# Editing an antibody Fv against a DUF1858 domain-containing protein

The target is a DUF1858 domain-containing protein from Magnetococcales, with the sequence: MSDKPKQKSVSQLMEAYPGLEEALAKRGIECASCLASQVDTLGDVVRMYNIDAAGLLQEVEGLSAEEAGLPG

The starting Fv, with its heavy chain (HC) and light chain (LC) each numbered sequentially, is: VH: QVQLVQSGAEVKKPGASVKLSCKASGFTKTLPEDSWVRQAPGQGLEWMGEIIPATGETNYAQKFQGRVTITADTSTSTAYMELSSLRSEDTAVYYCARSEESLAEILYRNQGGYFASWGQGTLVTVSS VL: DIQMTQSPSSLSASVGDKVTITCHASQGIDDDLAWYQQKPGKAPKPLIYAASSLESGVPSRFSGGGSGADYTLTISSLQPEDFATYYCQQNYDNPVTFGQGTKVEIK

All structures and binding effects here are computed rather than measured, and they may be mistaken.

Mutant 1. With HC L103Q+A104K+N110R and LC Y92F, the predicted association with the target seems to deteriorate. In the parent, HC Leu103 in CDR-H3 nestles among target Leu13, Tyr17, Leu42, Leu57 and Val60, and HC Ala104 touches Leu57. The mutant cannot be placed reliably, but a polar Gln and a charged Lys plausibly suit this hydrophobic patch poorly. The starting design remains the parent.

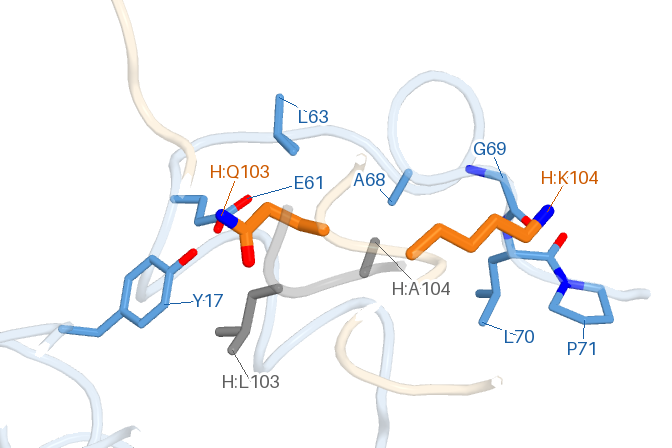
HC L103Q+A104K laid onto the parent's pose near target Tyr17, Glu61 and Leu70, with old side chains gray, new ones orange and target residues blue. These views use one predicted model apiece and draw its polar contacts as dashes; the discussion ignores those that don't recur across predictions.

Mutant 2. Here's my read on HC K29R+L31G+Y108F and LC N91E: probably no real difference in predicted affinity. In CDR-H1, Gly31 gives up the leucine's contacts with target Lys8, Ala16 and Tyr17, while Arg29 reaches Tyr17 and forms a salt bridge with Glu61. The pose shifts, and HC Phe108 trades target Leu57 for Ala54 and Ala65. Gains and losses may cancel, and the parent stays.

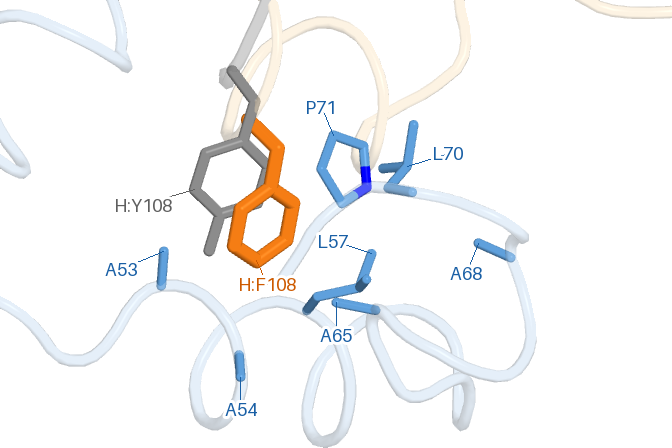
HC Y108F beside target Ala53, Ala54, Ala65 and Leu70.

Mutant 3. On this prediction, HC E105Q and LC Y92W would make binding no different. The larger Trp92 in CDR-L3 keeps the tyrosine's contacts with target Lys4 and Pro5 and adds Asp3, but backbone hydrogen bonds come and go elsewhere. HC position 105 has no lasting contact as either Glu or Gln. Neither edit is kept.

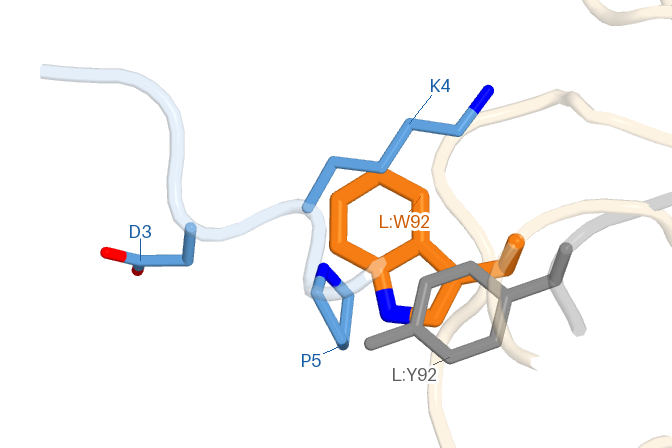
LC Y92W beside target Asp3, Lys4 and Pro5.

Mutant 4. Of the two, the parent and the mutant with HC T55I+L107R+Y108D and LC Y92D, the better predicted binder is the parent. Its HC Leu107 lies against target Leu42, Val46 and Leu57, and HC Tyr108 against Ala53, Leu57 and Leu70. The mutant's placement is uncertain. Charges on these nonpolar surfaces would shed water without finding partners, a likely cost.

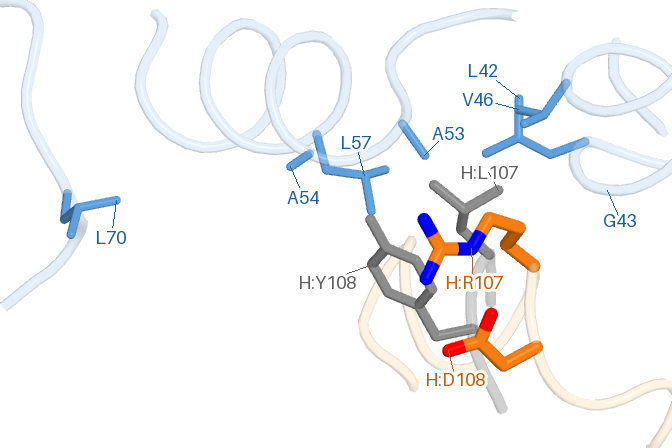
HC L107R+Y108D with target Leu42, Val46, Leu57 and Leu70.

Mutant 5. For HC A54P+L103M and LC D32E+Y92V, the computed verdict is detrimental, and the parent stays. No dependable structure emerges to explain it. Met103 is still hydrophobic but differs in shape from Leu, Pro54 constrains CDR-H2 where Ala touched target Ala16, and Val92 removes the ring that lay along target Lys4 and Pro5. Any of these could contribute.

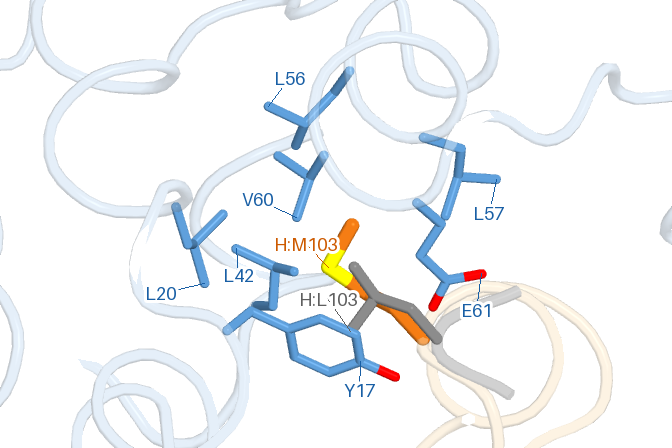
HC L103M among target Tyr17, Leu42, Leu57 and Val60.

Mutant 6. With HC I52L+T55V+E57S and LC Y92W, the predicted association seems to improve. In CDR-H2, Leu52 meets target Lys8, which Ile did not steadily reach. Val55 adds target Gln12 to its contact with Glu15, and Ser57 hydrogen-bonds to Gln12, which Glu only grazed. LC Trp92 again reaches target Asp3. Since that edit brought no net gain in mutant 3, a closer CDR-H2 fit is the likelier explanation. This mutant becomes the parent.

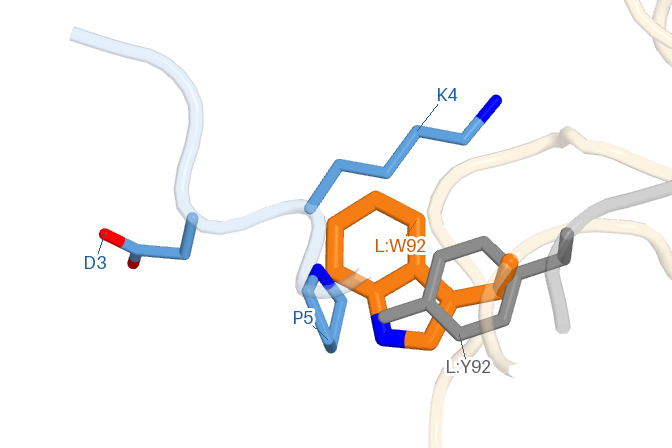
LC Y92W along target Asp3, Lys4 and Pro5.

Mutant 7. My read on HC L103V+L107Q+Y108F+R109S is a probable loss in predicted affinity. The shorter Val103 keeps target Tyr17 and Leu57 but loses Leu42 and Val60. Polar Gln107 leaves Leu42, Val46, Ala53 and Leu57 and touches only Met1. The hydrophobic patch appears underfilled, and the parent is retained.

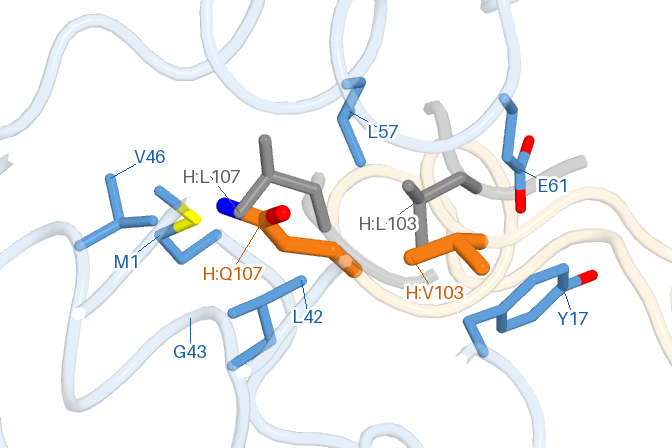
HC L103V+L107Q with target Met1, Tyr17, Leu42 and Leu57.

Mutant 8. On this prediction, HC S102F+R109L and LC W92R+N94D would make binding much weaker, so the parent stands. Its LC Trp92 lies along target Asp3 to Pro5, and LC Asn94 hydrogen-bonds to Lys6. The mutant has no trustworthy pose. Arg92 would replace a flat ring with positive charge near target lysines, and a bulky HC Phe102 might crowd the approach to Tyr17.

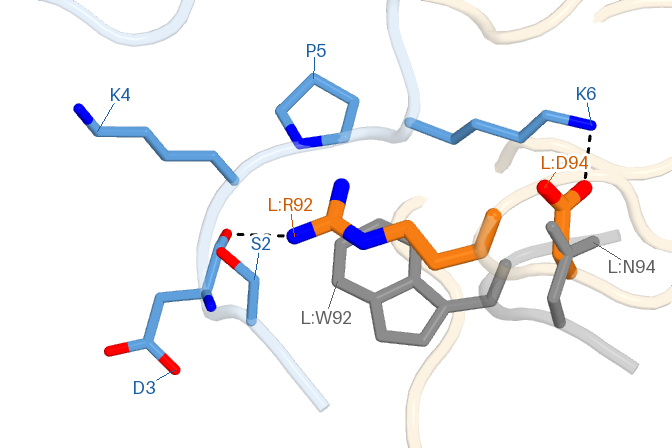
LC W92R+N94D beside target Ser2 through Lys6.

Mutant 9. Between the parent and the mutant with HC E101G+S102K+L107P and LC N94L, the better predicted binder is the parent, by far. The mutant's position is unresolved, so the reasons are inferred. Gly101 cannot make the glutamate's salt bridge with target Lys8, and the Leu94 side chain cannot hydrogen-bond to Lys6. Pro107 removes a leucine from the hydrophobic patch and may distort CDR-H3.

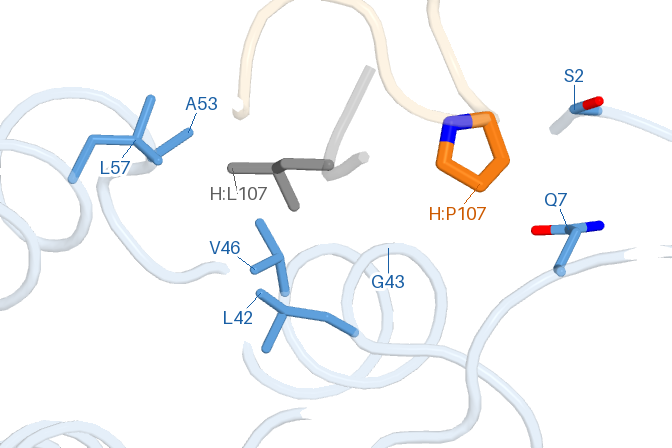
HC L107P laid onto the parent's pose near target Leu42, Val46, Ala53 and Leu57.

Mutant 10. For HC S102T and LC N91R, the computed verdict is beneficial. Thr102, like Ser, only brushes target Tyr17. Arg91 keeps a backbone hydrogen bond to target Lys4 and still rests on Lys6, but swaps a hydrogen bond for an apparently unfavorable meeting of like charges. Meanwhile LC Trp92 gains a backbone hydrogen bond with Lys6, and HC Leu52 reaches Gln12. These adjustments may explain more than the edited side chains do. Both edits enter the parent.

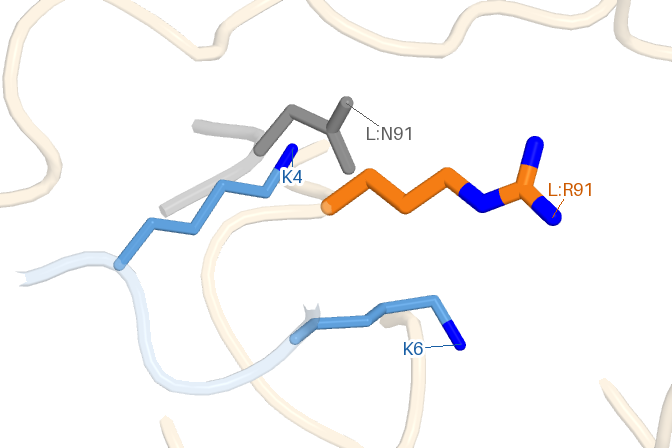
LC N91R beside target Lys4 and Lys6.

Mutant 11. With HC L31I+L52Y+T102N and LC N94I, the predicted association seems to deteriorate sharply. Ile31 holds target Tyr17 but loses Lys8 and Ala16, and Tyr52 exchanges Gln12 for Ala16. Nonpolar Ile94 cannot keep the hydrogen bond to target Lys6, and LC Arg91 and Trp92 lose contacts there too. Since Gly31 was tolerated in mutant 2, the looser hold on Lys6 may matter more. The parent stays.

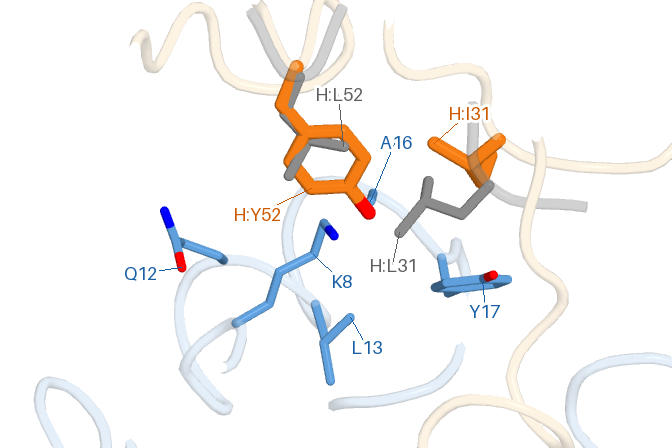
HC L31I+L52Y with target Lys8, Gln12, Ala16 and Tyr17.

Mutant 12. My read on HC L52R+T102K+L103T+L107R is probably a large loss in predicted affinity, leaving the parent in place. The model finds no convincing arrangement. Both CDR-H3 leucines that cover target Leu42 and Leu57 become polar or charged, and Arg52 puts positive charge where Leu rested on target Lys8. Lost hydrophobic burial and repulsion are both plausible.

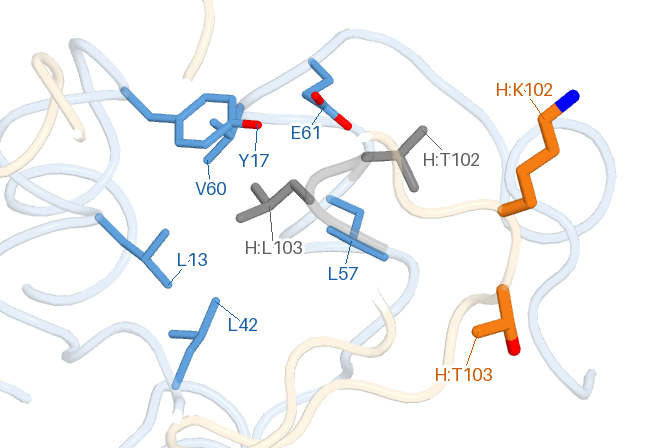
HC T102K+L103T laid onto the parent's pose near target Leu13, Tyr17, Leu57 and Val60.

Mutant 13. On this prediction, HC E105Q+R109G+N110K+Q111G would make binding much stronger. None of these CDR-H3 positions holds the target steadily in the parent. Now Gln105 hydrogen-bonds to the backbone of target Gly69, and Lys110 rests on Pro71. Unedited residues join in: HC Thr102 meets target Leu63 and the Ala68 backbone, and HC Lys29 pairs with Glu67.

Some contact with target Gln12, Val46 and Ala53 is lost, but the target's C-terminal segment is now engaged. E105Q made no such contact in mutant 3, so it seems to need this context, perhaps the room or flexibility that the glycines provide. All four edits are carried forward.

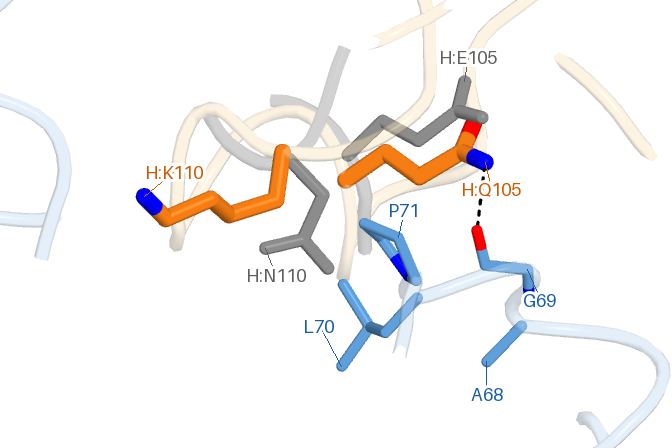
HC E105Q+N110K beside target Ala68, Gly69, Leu70 and Pro71.

Mutant 14. Of the parent and the HC L31I+E50P+S57I+G111D mutant, the parent is predicted to bind far better and is kept. The mutant cannot be positioned with confidence. Pro50 removes the partner in a salt bridge with target Lys6, and Ile57 lacks the hydroxyl that bonded to Gln12. Asp111 adds bulk and charge where Gly skimmed target Gly69 and Pro71. Their separate costs are unknown.

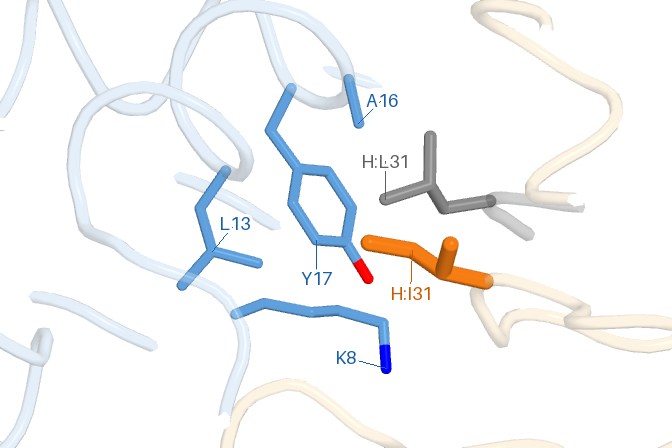
HC L31I with target Lys8, Leu13, Ala16 and Tyr17.

Mutant 15. For HC Q105A+Y108F, the computed verdict is strongly detrimental, and the parent stays. Ala105 has no amide to bond with target Gly69, and Phe108 moves from Met1 and Leu70 to Ala53, Ala54 and Ala65. HC Lys29 and Thr102 also let go of target Glu67, Leu63 and Ala68. These C-terminal contacts seem to depend on one another. Y108F was tolerated in mutant 2, which casts suspicion on Q105A, although the tyrosine may matter more in this parent.

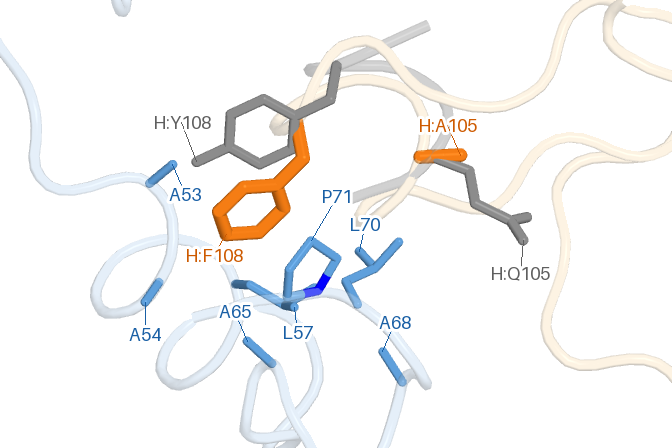
HC Q105A+Y108F with target Ala53, Ala54, Ala65 and Leu70.

Mutant 16. With HC L52I+V55T+K110D and LC W92Y, the predicted association seems to fall steeply. Three edits restore starting residues, weakening the contact with target Lys8 and losing Gln12 and Asp3. Asp110 leaves target Pro71, and the contacts with Leu63 and Glu67 disappear. HC Leu107 and Tyr108 recover some packing around target Val46 and Ala53, apparently too little to compensate. The parent is unchanged.

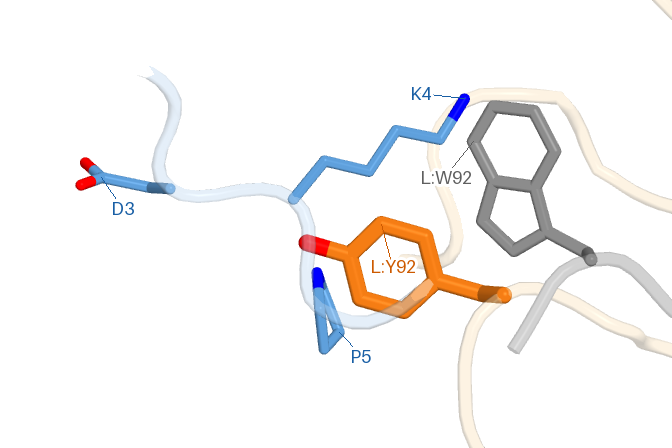
LC W92Y beside target Asp3, Lys4 and Pro5.

Mutant 17. My read on HC K29P+V55T and LC R91D+W92Y is probably a major loss in predicted affinity. Asp91 turns the like-charge encounter with target Lys6 into a salt bridge. However, Pro29 gives up target Leu63 and Glu67, Thr55 loses Gln12, and Tyr92 holds only Pro5. HC Ser57 and Thr102 lose contacts as well. An attractive charge pair does not seem to offset such scattered losses, so the parent remains.

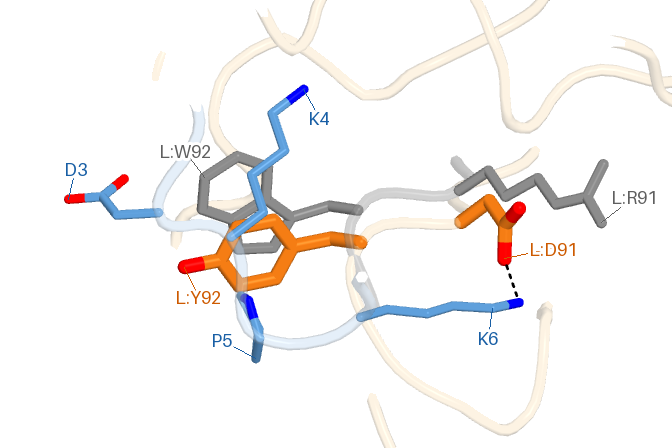
LC R91D+W92Y beside target Asp3 through Lys6.

Mutant 18. On this prediction, HC A104S+G111L would make binding much weaker. Ser104 keeps target Leu57 and makes a backbone hydrogen bond to Glu61, but loses Leu70. Leu111 finds no stable partner, and HC Lys29 and Thr102 again release the C-terminal segment. Either a hydroxyl between the target's leucines or added bulk at HC position 111 could be responsible. The parent is kept.

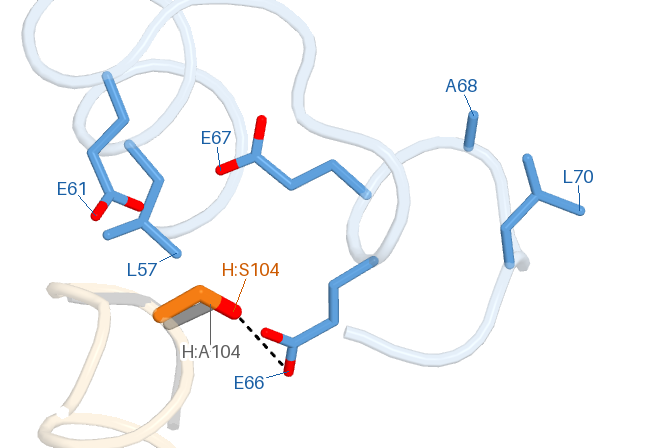
HC A104S with target Leu57, Glu61 and Leu70.

The best design overall is mutant 13, predicted to bind far better than the start, with a confidently modelled interface. It carries HC I52L+T55V+E57S+S102T+E105Q+R109G+N110K+Q111G and LC N91R+Y92W.

Its sequence is: VH: QVQLVQSGAEVKKPGASVKLSCKASGFTKTLPEDSWVRQAPGQGLEWMGEILPAVGSTNYAQKFQGRVTITADTSTSTAYMELSSLRSEDTAVYYCARSEETLAQILYGKGGGYFASWGQGTLVTVSS VL: DIQMTQSPSSLSASVGDKVTITCHASQGIDDDLAWYQQKPGKAPKPLIYAASSLESGVPSRFSGGGSGADYTLTISSLQPEDFATYYCQQRWDNPVTFGQGTKVEIK

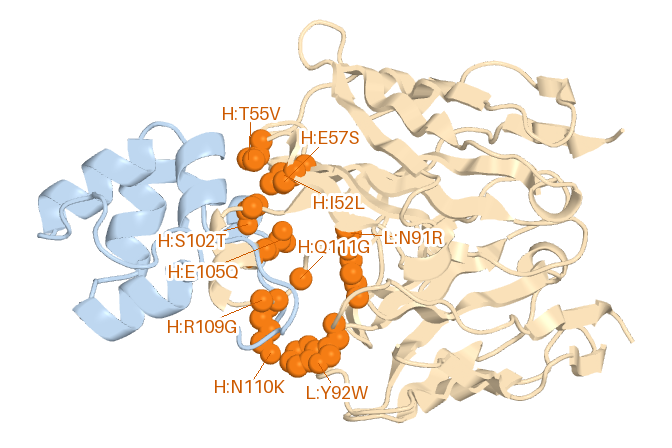
The whole final complex, with the target pale blue, the binder pale orange and side chains that differ from the start as orange spheres.

The predictions favor a binder that fills the target's hydrophobic patch and holds both ends of its chain, though edits made in groups leave individual contributions uncertain. The center wants leucines at HC 103 and 107, against target Leu42, Leu57 and their neighbors, supported by nonpolar HC Ala104 and Ile106. Every mutant replacing either leucine is predicted to bind less well, even one using Met.

Toward the target's N-terminus, the predictions favor acidic partners for the lysines: LC Asp32 for Lys4, HC Glu50 for Lys6, and HC Glu33 and Glu101 for Lys8. They also favor Trp at LC 92 along Asp3 to Pro5, and the hydrogen-bonding Asn at LC 94. LC Arg91 shows that a nearby like charge can be tolerated. Around target Lys8, Gln12 and Glu15, the preferred CDR-H2 has aliphatic Leu52 and Val55 beside a small, polar Ser57.

The largest predicted gain comes with engaging target Leu63 through Pro71. Here the predictions favor HC Thr102 and Gln105 for hydrogen bonds to the backbone, Lys29 to pair with Glu67, Tyr108 and Lys110 for packing, and glycines at 109 and 111. They disfavor polar or charged residues in place of the central leucines, prolines at contact positions, bulk at HC 111, and edits that gain a local contact while releasing the C-terminal segment.